Shaping a nanobody against a thioesterase domain

One arginine stands out at this site: it sits on a strand of the target, where the starting nanobody meets it with both an acidic side chain and a pair of hydrophobic ones. The target is a thioesterase domain-containing protein from the TACK group. All structures and binding outcomes here are computational estimates, and none has been measured.

Target sequence: MHFSRYSIWIDRAIQDLFRKIGLEFLSDGSLRRVEGGEVIAFAIGEYWTRIDRSSKLGDQLEVTVHPHEVRTRVVVFEGSVVDVADNATVAHGRITMIHIDPATGRSKEMPNWLVELLSR

Starting nanobody: QVQLVESGGGSVQAGGSLRLSCAASGNTSNILAMGWFRQGPGKEREGVASIVRAYGNTYYTDSVKGRFTISQDNAKNTIYLQMNSLKPEDTAMYFCAGADVIRRDMLNLKYYKYWGRGTQVTVSS

Co-folded model of the target and the binder:
């Protein structure tokens, strides 16, 4: 399987994590709490993926992610792709996301409620 | 620039109690977690207790669980370490530290960027 698929799957798992912690995506890709409030946005800073072994189409793979590191303006997510059959790691990686002002594109400090949600 | 100032150290007999304080001043907006570290005679510095400022989540090294309590007063930019049932093994220089990152193990000294000068705690048998 091509290594770029694992990064895509990890990115999709991060999006699912955002939804699980009570955020919703807006049409321009920015985020907001489902109960409303300020708009927040992330830009991708850097990422890497390490392939630990090959996999085949039809393999049962589980993708999990968690916040690995939270800073005032940045969150680093760590993701793993695991073969369910033997619980072995197929791939793992990290994606750095930078909190930005959606109007200017400049980085800014995350509000305390967002740091809280990402640090649980 | 950030300044961390510890206070409350001193000498106490085994079984006694002490309360340490650490006041943070300067540009503290980057400090996401604070903690207490200690270094005993001839030993390496080790994590004792830490707290994530936004939540109050706490971490303790095993040897102090149930005896020490970390707390915070964010209005004063201050953390505290209540140390009860003190043992001679707790004798150390105690350092306040601040981190600009939150990671899984907030007792690891490598995550801490800001450091105070320390306050001595001596527990006699």
């Amino acid at each position: 399987m091509h290594f770029s698929r694992y990064s895509i799957w990890i990115d999709r798992a991060i999006q699912d994590l955002f939804r699980k912690i009570g955020l919703e995506f807006l049409s321009d890709g920015s985020l907001r709490r489902v109960e409303g409030g300020e708009v927040i946005a992330f830009a991708i800073g850097e990422y890497w993926t390490r392939i630990d072994r090959s996999s085949k189409l039809g393999d049962q793979l589980e993708v999990t992610v968690h916040p690995h590191e939270v800073r005032t303006r940045v969150v680093v997510f760590e993701g793993s792709v695991v073969d369910v059959a033997d619980n072995a790691t197929v791939a793992h990686g990290r994606i750095t996301m930078i909190h930005i002002d959606p109007a200017t594109g400049r980085s800014k400090e995350m509000p305390n409620w967002l740091v809280e949600l990402l640090s649980r | 620039q950030v300044q961390l100032v510890e206070s409350g150290g001193g000498s106490v007999q085994a079984g006694g109690s002490l309360r340490l304080s650490c006041a943070a001043s300067g540009n503290t907006s980057n400090i996401l977690a604070m903690g207490w570290f200690r270094q005993g005679p001839g030993k390496e510095r080790e994590g004792v207790a830490s707290i994530v400022r936004a939540y109050g989540n706490t971490y303790y090294t095993d040897s102090v669980k149930g005896r020490f309590t970390i707390s915070q007063d964010n209005a004063k930019n201050t953390i505290y370490l209540q140390m009860n049932s003190l043992k001679p093994e707790d004798t150390a220089m105690y350092f306040c530290a601040g981190a600009d990152v939150i990671r899984r193990d907030m007792l690891n000294l490598k995550y801490y960027k800001y450091w105070g000068r320390g306050t001595q705690v001596t527990v006699s048998s």

Numbering runs sequentially along each chain, not by an antibody scheme. The arginine is target Arg71, which forms a salt bridge with binder Asp100 and touches binder Leu32 and Val101. CDR3 lies along the target strand from His68 to Arg71, CDR1 reaches the adjoining Thr72, and CDR2 faces a helix bearing Glu116 and Ser119. Each variant is compared with the reference, the best design so far.

S29L/L32M, in CDR1, ranks worse than the starting design. Binder Ser29 only grazes target Thr72 and Glu109, whereas Leu32 rests against target Arg71 and Thr72. The variant cannot be placed reliably on the target. Exchanging branched leucine for flexible methionine may loosen the fit, but either substitution could be responsible.

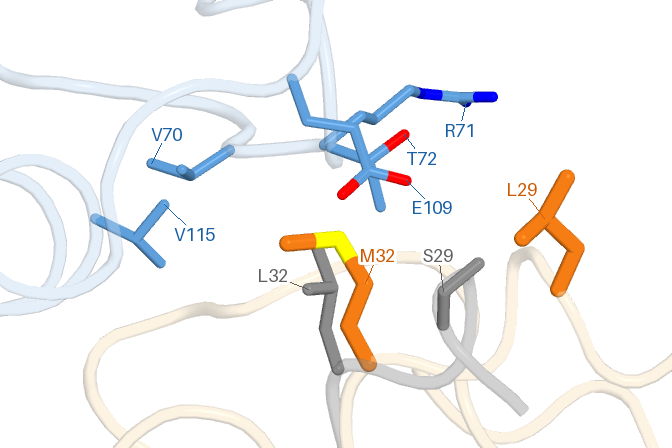
S29L/L32M near target Arg71, Thr72 and Glu109, with old side chains gray, new ones orange and target residues blue. Throughout, dashed lines are the polar contacts of just the one model drawn; the description keeps to bonds found in a majority of the models.

L32A alone is predicted to bind worse. Alanine keeps just a methyl group where leucine reaches across to target Arg71 and Thr72, and no dependable binding geometry emerges. The leucine's nonpolar bulk probably helps seat CDR1.

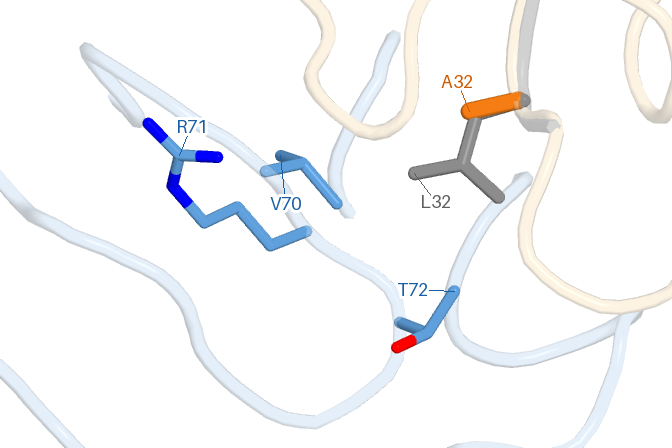
L32A laid onto the earlier design's pose, beside target Val70, Arg71 and Thr72.

Y55R, in CDR2, ranks far better and becomes the reference. Like the tyrosine, binder Arg55 lies against target Glu116 and Ser119. It also reaches target Arg120, while binder Ala54 gains a contact with target Val115. A positive charge may suit the nearby glutamate, although no salt bridge appears and the two arginines bring like charges close together. A better seating of the loop on the helix is another plausible reason.

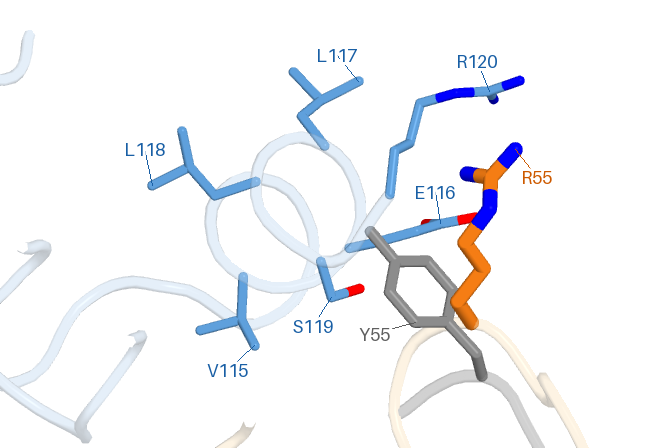
Y55R with target Val115, Glu116, Ser119 and Arg120.

N30T/I102Y underperforms badly in silico. In the reference, binder Asn30 merely brushes target Thr72 and Glu109, while Ile102 in CDR3 both presses against target Val70 and shares a backbone hydrogen bond with it. The variant's placement is uncertain. A bulky aromatic ring could push the two backbones apart, though its effect cannot be separated from that of N30T.

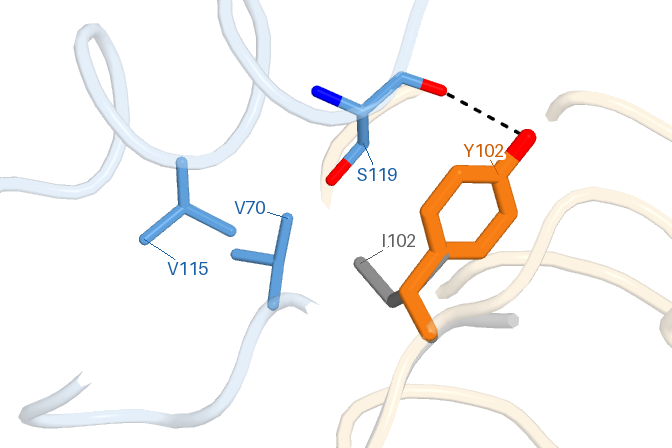
I102Y with target Val70, Val115 and Ser119.

With N57H, the nanobody is less likely to bind, by the model. Asn57 in CDR2 touches target Ser119 only lightly. Histidine finds no lasting contact, and binder Ala54 loses its contact with target Val115, suggesting that the larger ring shifts the loop.

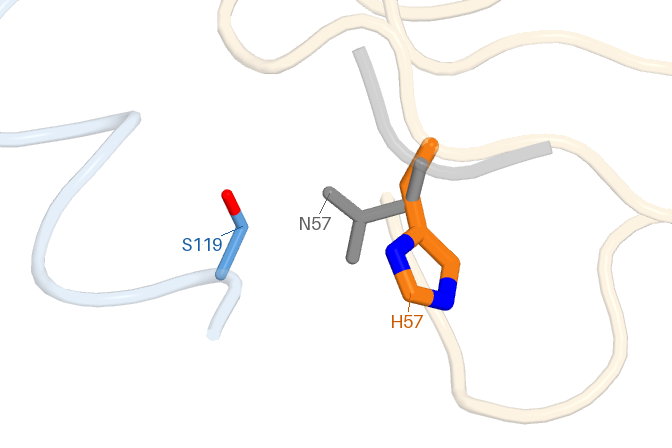
N57H beside target Ser119.

R104A, in CDR3, is predicted to bind far worse. Binder Arg104 makes only glancing contact with target His68, yet the alanine variant has no convincing position on the target. So small a contact does not explain so large a loss. The long, charged side chain may support the loop's shape.

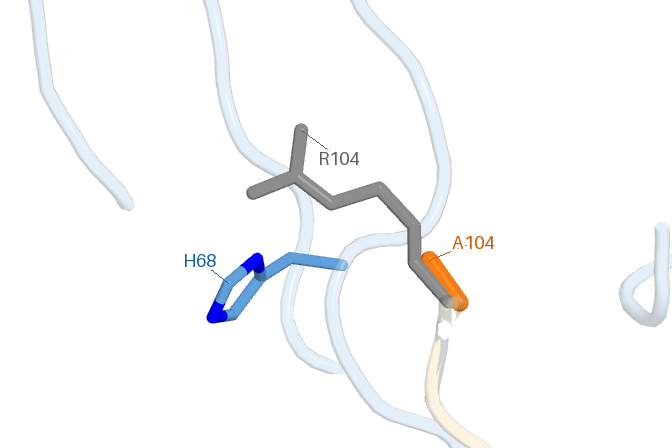
R104A beside target His68.

L32Q ranks far worse. Glutamine is close to leucine in size but brings a polar amide to the surface that meets target Arg71 and Thr72, and the complex becomes poorly defined. Taken with the alanine result, this suggests that binder position 32 needs both bulk and hydrophobicity.

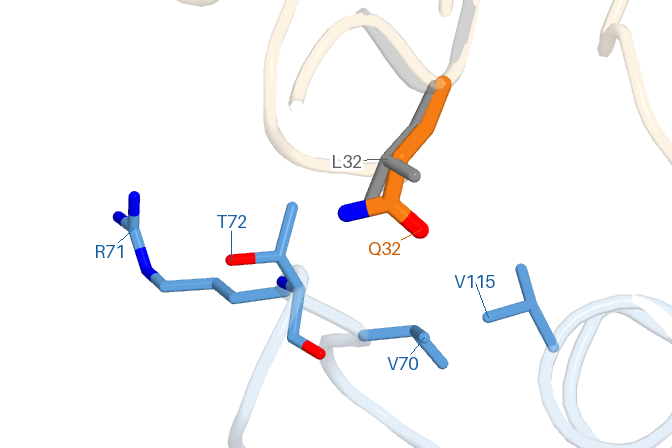
L32Q laid onto the earlier design's pose, with target Val70, Arg71, Thr72 and Val115.

I102V makes binding much less likely, by the model. Valine has the same backbone groups to offer target Val70 and is just one carbon smaller, yet no reliable arrangement is found. The backbone hydrogen bond may depend on a side chain large enough to fill the space beside it.

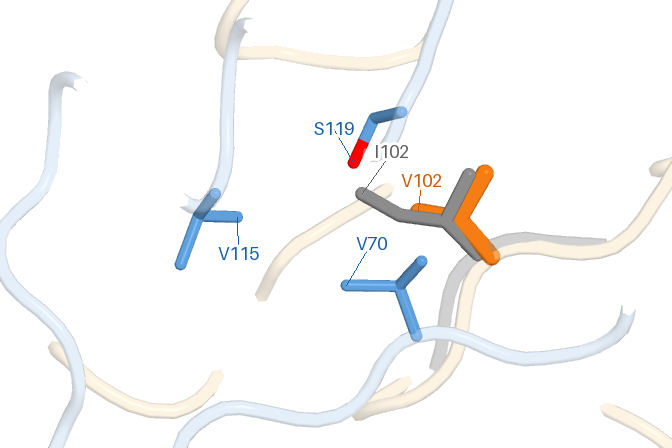
I102V with target Val70, Val115 and Ser119.

R103Y underperforms by a wide margin in silico. Arg103 in CDR3 lies against target His68 and Glu69, with a hydrogen bond to the first and a salt bridge to the second. Tyrosine can donate a hydrogen bond but has no positive charge to pair with the glutamate, which may be why the variant fails to settle on the target.

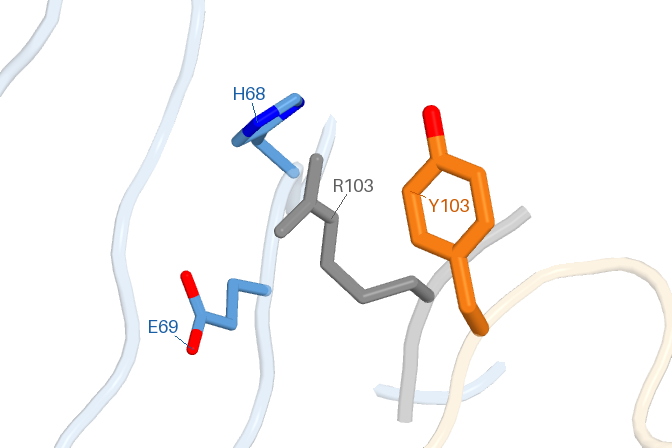
R103Y beside target His68 and Glu69.

N30E, in CDR1, is predicted to bind better and joins Arg55 in the reference. Binder Asn30 skims target Thr72 and Glu109, and Glu30 retains only the faint contact with Thr72. The contacts do not account for the gain, although a longer-range attraction to the target's basic residues is conceivable.

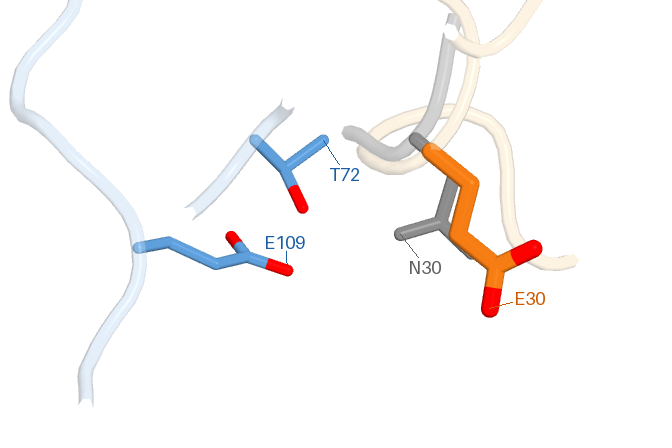
N30E with target Thr72 and Glu109.

S29D/R55D/R103N ranks far worse than this new reference, and its binding geometry is unresolved. Binder Ser29 has little contact to lose. Aspartate at 55, however, would put a negative charge near target Glu116, and asparagine at 103 cannot keep the salt bridge to target Glu69. Both are plausible costs, but the share of each substitution is unknown.

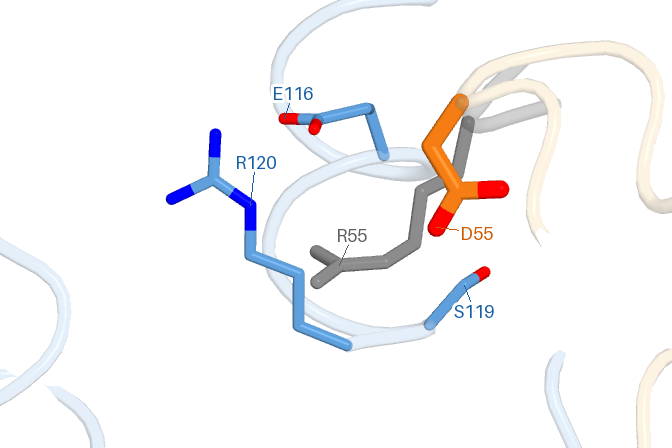
R55D with target Glu116, Ser119 and Arg120.

For R55Q/I102M, predicted binding is far worse. Glutamine removes the binder's charge beside target Glu116, Ser119 and Arg120, and methionine replaces the branched side chain against target Val70 with a more flexible one. The model gives no trustworthy complex from which to judge which matters more.

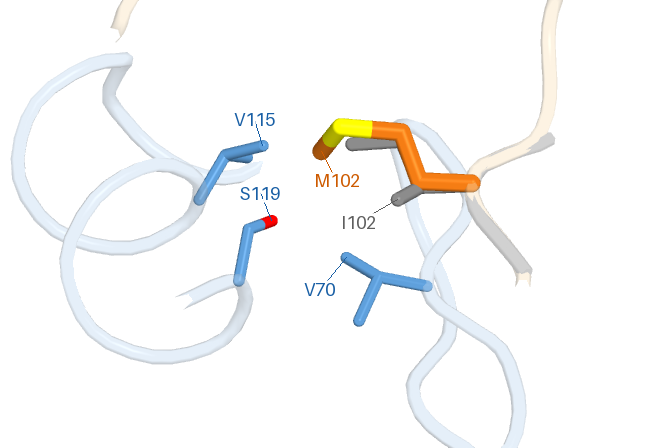
I102M with target Val70, Val115 and Ser119.

R55S/I102L outperforms the reference in silico, and both substitutions are carried forward. Binder Leu102 preserves the backbone hydrogen bond and the packing with target Val70. Binder Ser55 only grazes target Glu116 and Ser119, but the like-charge encounter with target Arg120 is gone, and binder Asn57 gains a hydrogen bond to the backbone of target Ser119. A small residue may let CDR2 settle more favorably, though neither substitution is tested alone. Evidently a positive charge at 55 is not required.

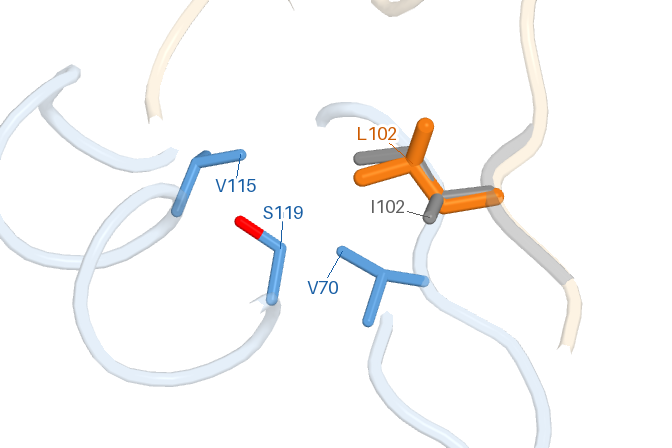
I102L with target Val70, Val115 and Ser119.

By the model, E30Y/L32R is far less likely to bind. Binder Glu30 scarcely meets target Thr72, but arginine at 32 would set a positive charge against target Arg71, where leucine offers a nonpolar surface. No clear bound arrangement results. Repulsion is a reasonable inference, and giving up the helpful glutamate may add to the cost.

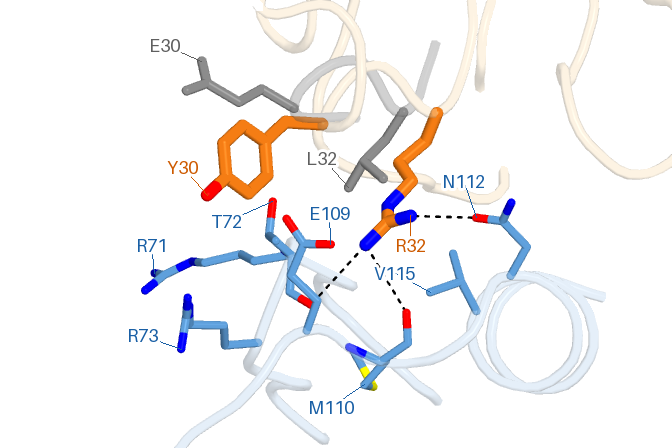
E30Y/L32R with target Arg71, Thr72, Arg73 and Glu109.

V101I/L102I/R104K, all in CDR3, ranks better and becomes the reference. Binder Ile101 covers target Glu69 and Arg71 as valine does, with an extra carbon. The restored Ile102 keeps both interactions with target Val70 and also reaches target Ser119. Binder Arg104, which in the outgoing reference forms a hydrogen bond to target His66, gives way to a lysine with no persistent target contact. Fuller hydrophobic packing may outweigh the lost bond, but the credit belongs to the three substitutions together.

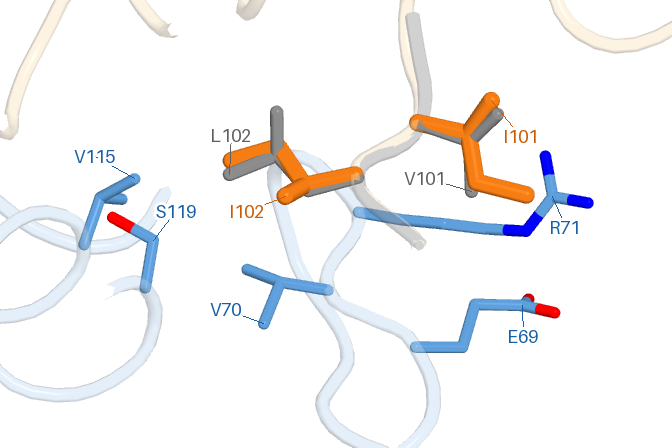
V101I/L102I with target Glu69, Val70, Arg71 and Ser119.

This variant is the best design overall. It differs from the start by N30E/Y55S/V101I/R104K, ranks far better than the start, and has a confidently predicted interface.

Final nanobody: QVQLVESGGGSVQAGGSLRLSCAASGNTSEILAMGWFRQGPGKEREGVASIVRASGNTYYTDSVKGRFTISQDNAKNTIYLQMNSLKPEDTAMYFCAGADIIRKDMLNLKYYKYWGRGTQVTVSS

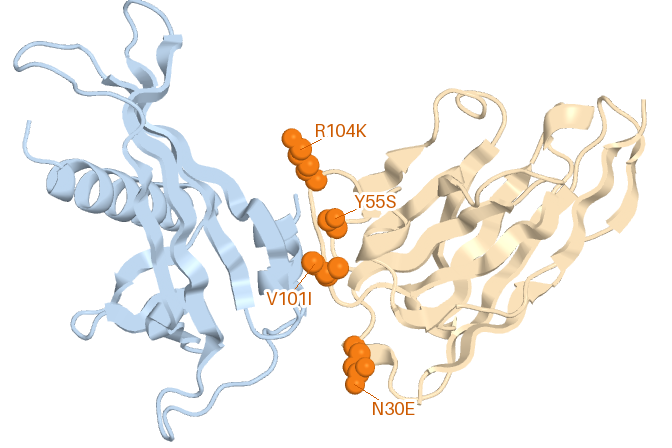
The whole final complex, with the target pale blue, the binder pale orange and the side chains that differ from the start as orange spheres.

The predictions favor a binder whose CDR3 follows the target strand closely. That means a branched hydrophobic residue at 101 over target Glu69 and Arg71, isoleucine or leucine at 102 with a backbone hydrogen bond to target Val70, and arginine at 103 to engage target His68 and Glu69. In CDR1 they favor leucine at 32 against target Arg71 and Thr72, with glutamate at the peripheral position 30. In CDR2 the preferred combination is compact: Ala54 and Ser55 against the helix, and Asn57 bonded to the backbone of target Ser119. Binder position 104 appears to want a long basic side chain, despite making little contact.

The predictions argue against shrinking binder Leu32 or making it polar, and against histidine at 57, valine at 102, tyrosine at 103 and alanine at 104. Methionine or arginine at 32, aspartate at 55, tyrosine or methionine at 102 and asparagine at 103 also look unpromising, with less certainty because each appears only alongside other substitutions.